# Nanobody binders for a Calyptratae C-type lectin domain protein

The target is a C-type lectin domain-containing protein from Calyptratae, a large group of flies. The chain used here may be only one domain of the full protein. C-type lectin domains are a widespread fold, best known for binding carbohydrates.

Target sequence: MAGSLFNFKWVVILLAIIKVTKGTPHDKWQKVDEAGKIFIEQEQKFTWFEANNECAVRNMTLIAVDTFEKNQVIDSLLRKKFHVSPNLWIGGSDLDQEGKFIWTSTGKMFDFTNWQHQQPDNSKNEGHCVHYRINSDFEWNNAPCWRKMGFICEEN

The binder is a nanobody, a single antibody domain that meets its target mainly through three loops, CDR1, CDR2 and CDR3. Both chains are numbered sequentially along the sequences shown.

Starting binder sequence: QVQLVESGGGLVQAGGSLRLSCAASGFWSNIKFLHWYRQAPGKEREWVAAIVGRSGSTHYADSVKGRFTISRDNAKNTVYLQMNSLKPEDTAVYYCNVLYRIPGRGLKNYWGQGTQVTVSA

Nothing on this page has been made or assayed: the structures and the effects on binding are all computed predictions. "The parent" means the best-ranked design so far, and every mutant is compared with it.

## The site on the target

The site mixes greasy and polar surface. Target residues W48, F49 and L95 form a hydrophobic patch, with the acidic D96 beside L95. N52, N53 and A56 lie along a helix, and T104 and S105 sit in a loop.

In the starting model, binder residues F33 and H35 (CDR1), V52 (CDR2) and W47 (framework) cover the greasy part. CDR3 reaches the helix through N97, L99 and N109, and the threonine loop through R101 and L107.

## CDR1 floor and CDR3 tip

The first mutant is F33K+H35N, two swaps in CDR1. Binding to the target under this pair is predicted to be severely impaired. In the parent, F33 packs against target W48, F49 and L95, while H35 rests on F49. The mutant gives no reliable model, so there are no new contacts to read. A likely reason is that a charged lysine and a small polar asparagine are poor substitutes for two rings facing a hydrophobic patch. The two swaps can't be told apart, and the parent stays the starting design.

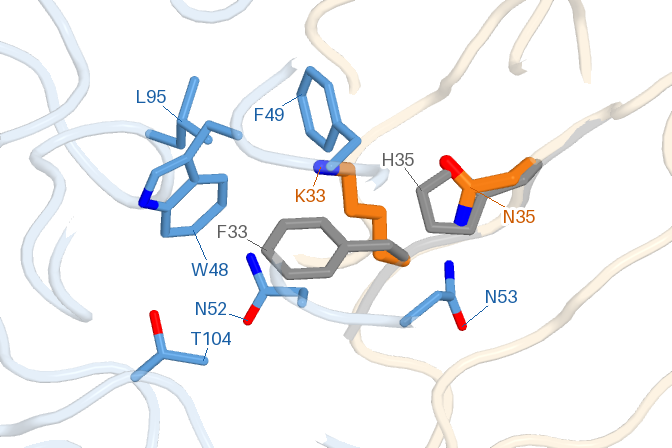
Close-up of F33K+H35N laid onto the parent's pose, with the old side chains gray, the new ones orange and target residues, including W48, F49 and L95, blue. These views use one predicted model apiece and draw its polar contacts as dashes; the text follows the consensus of the predictions, so the two can differ.

R101E+L107H changes two CDR3 residues that face the target's threonine loop. Applied to this binder, the pair is predicted to be strongly detrimental to binding the target. The parent's R101 side chain hydrogen-bonds to the backbone of T104 and S105, and L107 packs on T104. Again the mutant has no trustworthy pose. The pair turns a positive charge negative and a greasy side chain polar, and either change could plausibly hurt. The parent is unchanged.

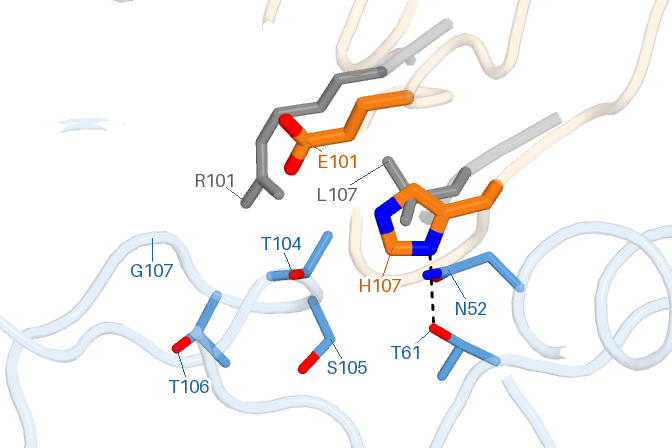
Close-up of R101E+L107H, with target residues T61, T104 and S105 among those drawn.

## CDR2 face and CDR3 arm

S57K puts a long, charged side chain near the end of CDR2. For the binder carrying it, the association with the target is predicted to be disfavored relative to the parent. S57 only grazes target L95 to begin with, so little contact is at stake, and the mutant's own placement is too uncertain to interpret. Perhaps the much bulkier side chain is simply hard to accommodate where a small serine sat. The starting design remains the parent.

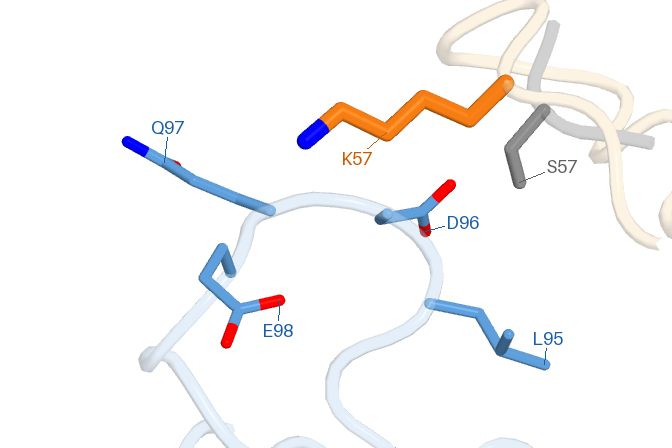
Close-up of S57K, with target residues L95, D96, Q97 and E98 drawn.

R101T+R105Q replaces two CDR3 arginines with uncharged residues. It would seem that the pair leaves predicted affinity for the target about where it was. T101 makes no steady contact, so R101's hydrogen bonds to the backbone of T104 and S105 are gone. The salt bridge between binder K32 and target D96 disappears too. In return, the backbone of Q105 hydrogen-bonds to N156, where R105 had only a loose contact. That new bond may offset some of the losses. With no predicted gain, the pair is not carried forward.

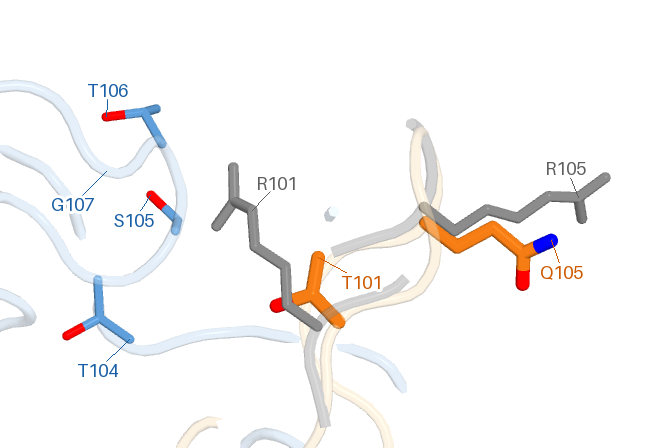
Close-up of R101T+R105Q, with target residues T104, S105, T106 and G107 drawn.

V52H swaps a small greasy CDR2 residue for a larger polar ring. In the model, it renders the binder far less sticky toward the target. V52 packs on L95 in the parent, and the histidine mutant has no dependable pose to set against that. The probable problem is size and polarity together, since a leucine is better matched by a compact hydrophobic side chain. The parent is still the starting design.

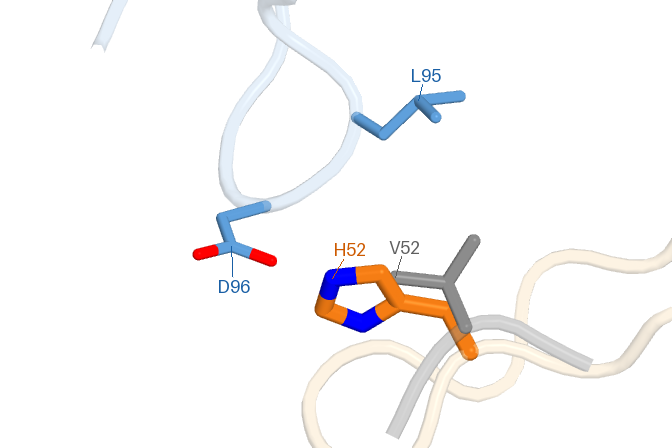
Close-up of V52H laid onto the parent's pose, with target residues L95 and D96 drawn.

## CDR1 rim and the threonine contacts

K32V removes a positive charge from CDR1. The affinity conferred by this swap is predicted to exceed that of the parent. The change is not an obvious one on paper: K32 forms a salt bridge with target D96, while V32 merely skims T104. The one gain elsewhere is that L107 now also packs on T61. The contacts don't really account for the improvement, though they suggest the salt bridge was worth little in this setting. K32V is carried forward, and the design with V32 becomes the parent.

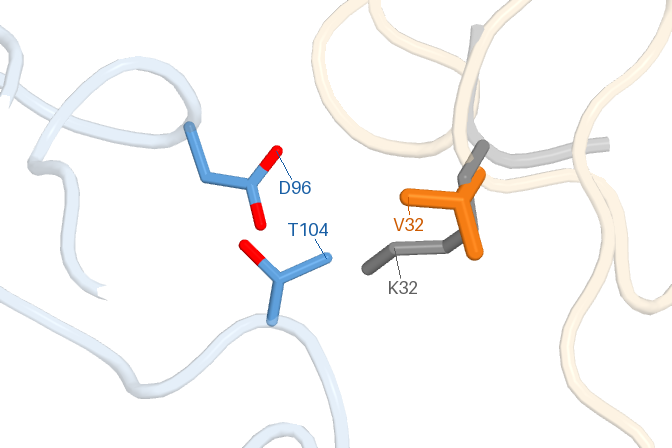
Close-up of K32V, with target residues D96 and T104 drawn.

L107A trims the CDR3 leucine down to a single methyl group. Binding to the target under this swap is predicted to be impaired. L107 packs on T61 and T104 in the parent, whereas A107 has only slight contact with M60 and T61. R101 picks up packing on G107, evidently not enough to compensate. The simplest reading is that alanine is too short to fill leucine's place. The V32 design stays the parent.

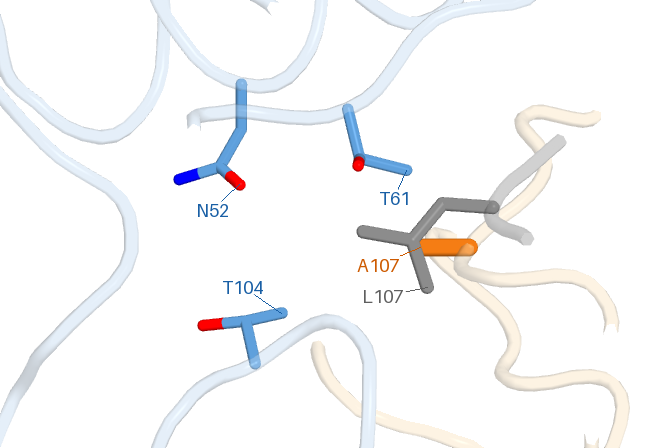
Close-up of L107A, with target residues N52, T61 and T104 drawn.

R105Q, seen earlier alongside R101T, now appears alone on the V32 parent. Applied to this binder, it is predicted to be neutral for binding the target. The backbone of R105 hydrogen-bonds to target N156, while Q105 stays near N156 without a firm contact, and L107 loses its packing on T61. Position 105 probably sits at the margin of the interface, where the choice of side chain matters little. The swap is not kept.

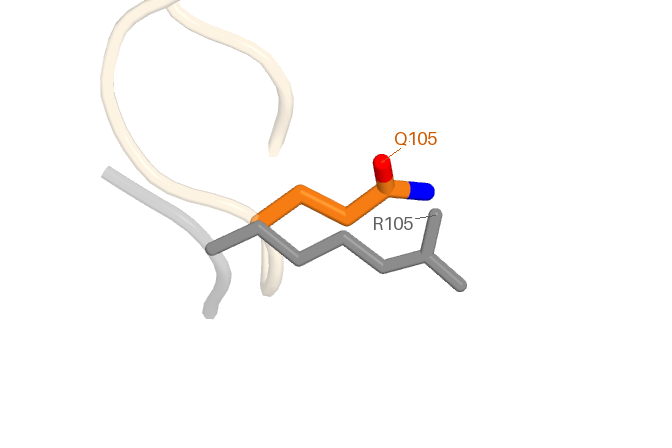
Close-up of R105Q, where no target residue is close enough to be drawn.

## The F49 contact and the helix

H35L+R54K pairs a CDR1 swap with a CDR2 one. For the binder carrying both, the association with the target is predicted to be favored over the parent. L35 still packs on target F49, as H35 did, and K54 still packs on D96, as R54 did. What is new is a hydrogen bond from the side chain of framework Y37 to the backbone of F49. Leucine may suit the greasy F49 better than histidine, while lysine keeps the positive charge beside D96. How much each swap contributes is unknown. Both are carried forward, so the parent now has V32, L35 and K54.

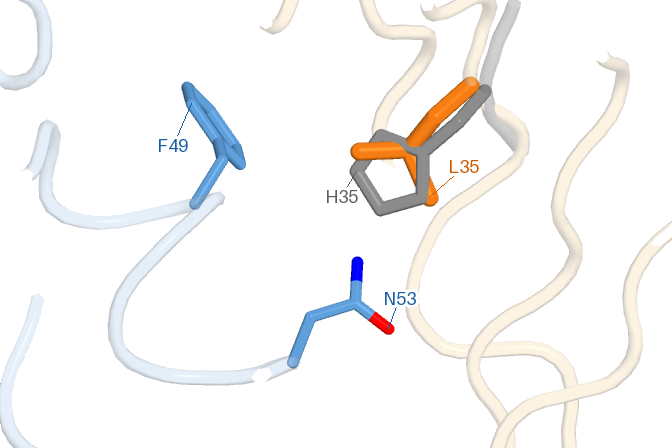
Close-up of H35L, with target residues F49 and N53 drawn.

L107H+K108H places two histidines side by side in CDR3. It would seem that the pair leaves predicted affinity for the target much lower. H107 gains a hydrogen bond to T61 and still packs on T104, but no longer on S105. H108 has no steady contact, where K108 at least came close to N59. R101 also loses its hydrogen bond to the backbone of S105. Giving up leucine's hydrophobic side chain may be part of the cost, but these contact changes look too modest to explain so large a drop. The parent is unchanged.

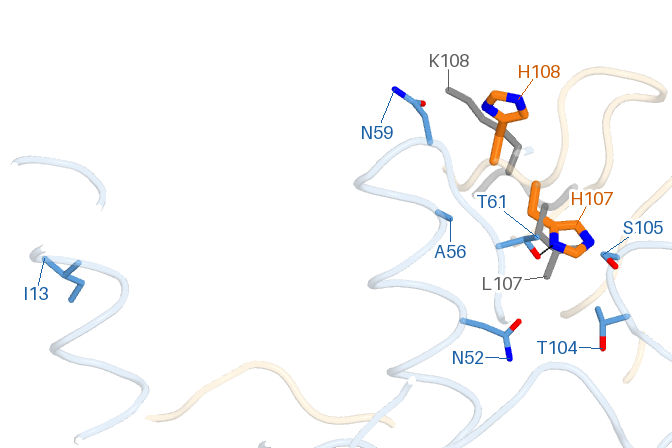
Close-up of L107H+K108H, with target residues N59, T61, T104 and S105 among those drawn.

N109A shortens a polar CDR3 residue facing the helix. In the model, it renders the binder stickier toward the target. N109 hydrogen-bonds to N53, and A109 has only light contact with N53 and A56. L99 gains packing on N53, while V52 loses its packing on D96 and R101 its hydrogen bond to the backbone of S105. Listed this way, the losses outnumber the gains, so the contacts leave the result largely unexplained. One possibility is that a small nonpolar residue is more comfortable near A56. N109A is carried forward, and the parent now has V32, L35, K54 and A109.

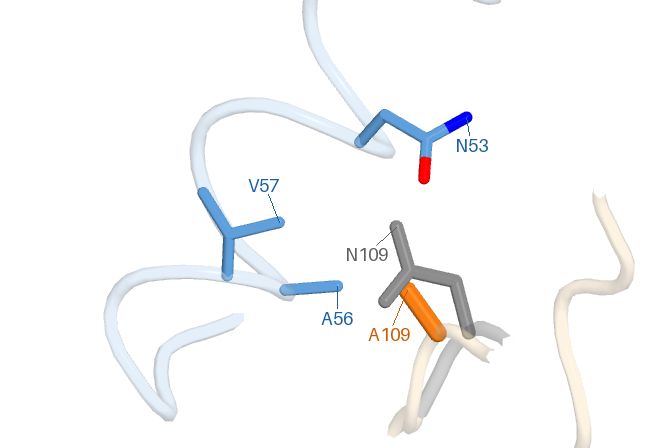
Close-up of N109A, with target residues N53, A56 and V57 drawn.

## Loop edges and neighboring side chains

S29D adds a negative charge at the outer part of CDR1. The affinity conferred by this swap is predicted to equal that of the parent. Neither S29 nor D29 has a steady contact with the target, and distance is the likely reason the new charge goes unnoticed. The parent stays as it was.

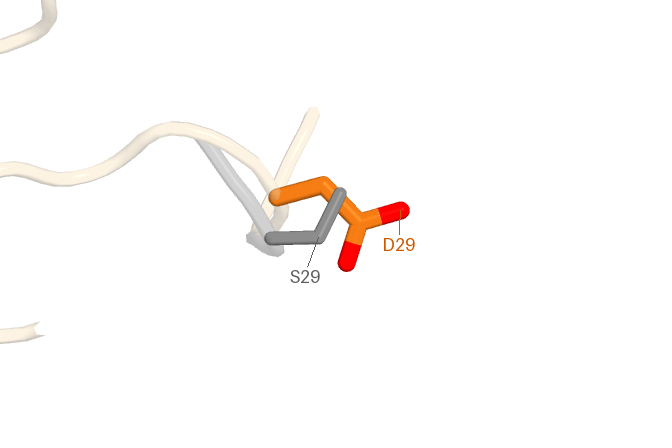
Close-up of S29D, where no target residue is close enough to be drawn.

S55K+R101K brings in a lysine in CDR2 and another in CDR3. Binding to the target under this pair is predicted to be impaired. S55's side chain hydrogen-bonds to the backbone of L95 and the residue packs on D96; K55 hydrogen-bonds to Q97 instead. At 101, the hydrogen bond moves from the backbone of T104 to that of S105.

Other contacts are reshuffled. F33 gains N52 but loses L95, V52 gains F49, and S57's side chain bonds to the backbone of L95. K54 loses D96, and L107 loses T104. Two adjacent lysines at 54 and 55 probably repel each other, though the effect of R101K can't be separated out. Neither swap is kept.

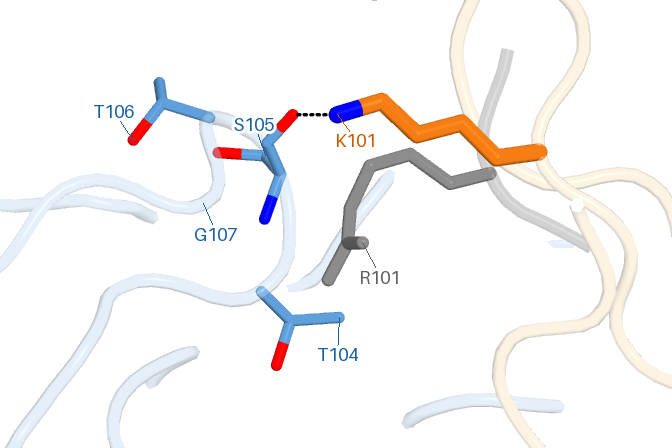
Close-up of R101K, with target residues T104, S105, T106 and G107 drawn.

L99I+L107R alters both CDR3 leucines. Applied to this binder, the pair is predicted to be strongly detrimental to binding the target. L99 packs on N52 and N53 in the parent, and L107 on T104. The mutant yields no pose worth reading. Isoleucine is close to leucine in size and character, so the long, charged arginine is the likelier culprit, but the two were not tried apart. The parent is unchanged.

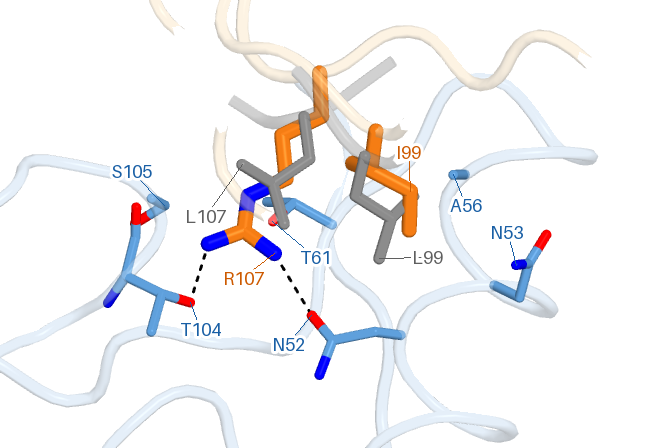
Close-up of L99I+L107R, with target residues N52, N53, T61 and T104 among those drawn.

S57F returns to the end of CDR2 with a large aromatic side chain. For the binder carrying it, the association with the target is predicted to be disfavored relative to the parent. F57 manages only glancing contact with L95 and D96, even though V52 regains packing on D96. As with lysine here, bulk seems to bring a cost without a compensating contact. The parent stays in place.

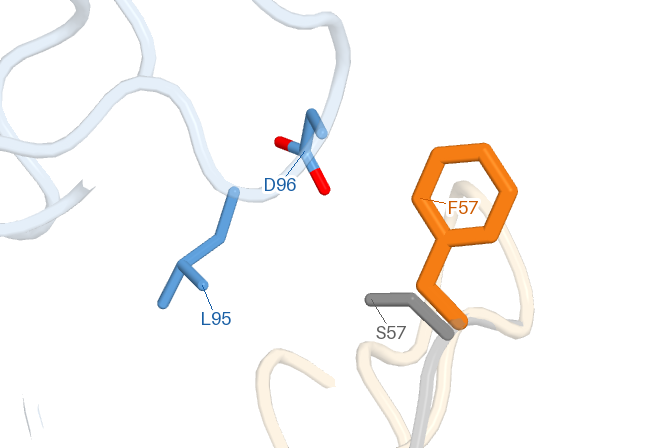
Close-up of S57F, with target residues L95 and D96 drawn.

G106D gives CDR3 a charged side chain where there was none. It would seem that the swap leaves predicted affinity for the target lower. D106 gains a hydrogen bond to N156 and packs on it, whereas G106 lay only loosely against T61, S105 and N156. Meanwhile L99 loses N53 and L107 loses T104. The added side chain may disturb its neighbors, costing more than the new bond returns. The parent is not replaced.

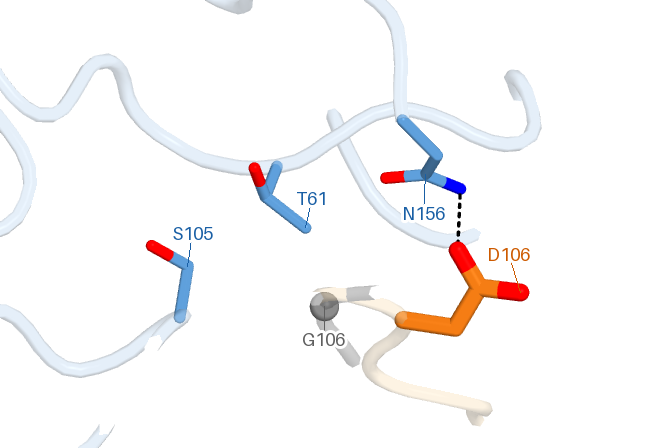
Close-up of G106D, with target residues T61, S105 and N156 drawn.

## The whole interface

The best design overall carries K32V, H35L, R54K and N109A. It is predicted to bind much better than the starting nanobody, and its modelled interface is confident.

Final binder sequence: QVQLVESGGGLVQAGGSLRLSCAASGFWSNIVFLLWYRQAPGKEREWVAAIVGKSGSTHYADSVKGRFTISRDNAKNTVYLQMNSLKPEDTAVYYCNVLYRIPGRGLKAYWGQGTQVTVSA

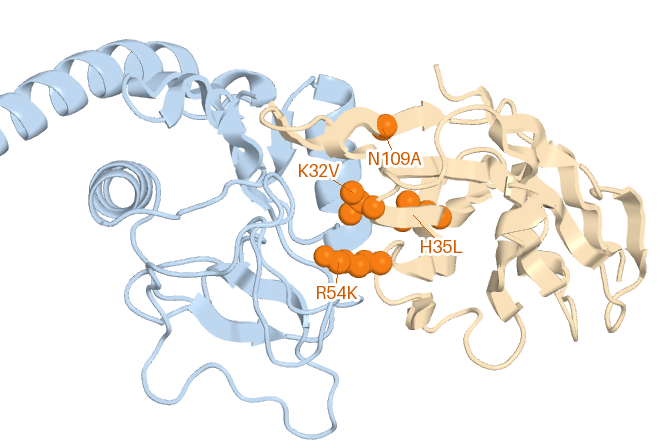
The whole final complex, with the target pale blue, the binder pale orange and the side chains that differ from the start shown as orange spheres.

## What this target wants from a binder

The predictions favor a hydrophobic center over target W48, F49 and L95. F33 and V52 hold it from the binder's side, with L35 on F49. At 52, a small greasy residue is preferred to histidine. At 33 and 35 the evidence comes from paired swaps, so the preference for a ring at 33 and leucine at 35 is reasonable but not isolated. Framework W47, which packs on T47, F49, E50 and W146, and H59, on F49 and L95, were never varied.

Position 107 wants a leucine facing the threonines. Alanine alone is predicted to weaken binding, and mutants with histidine or arginine there, each alongside another swap, fare much worse. Position 106 favors glycine over aspartate, and 57 favors a small serine over lysine or phenylalanine.

Polar and charged groups help selectively. Lysine at 54 sits well beside D96, and S55 reaches the backbone of L95, but a second lysine at 55 is best avoided. Yet valine is predicted to beat lysine at 32, and alanine to beat asparagine at 109, even though each swap gives up a polar contact. A hydrogen bond or salt bridge in a model is therefore no guarantee of better predicted affinity.

R101 is harder to judge, since it was only ever changed together with another residue: threonine there was tolerated, while the pairs containing glutamate or lysine did worse. Positions 29 and 105 look permissive for the swaps tried, and are better places to adjust other properties than to seek affinity.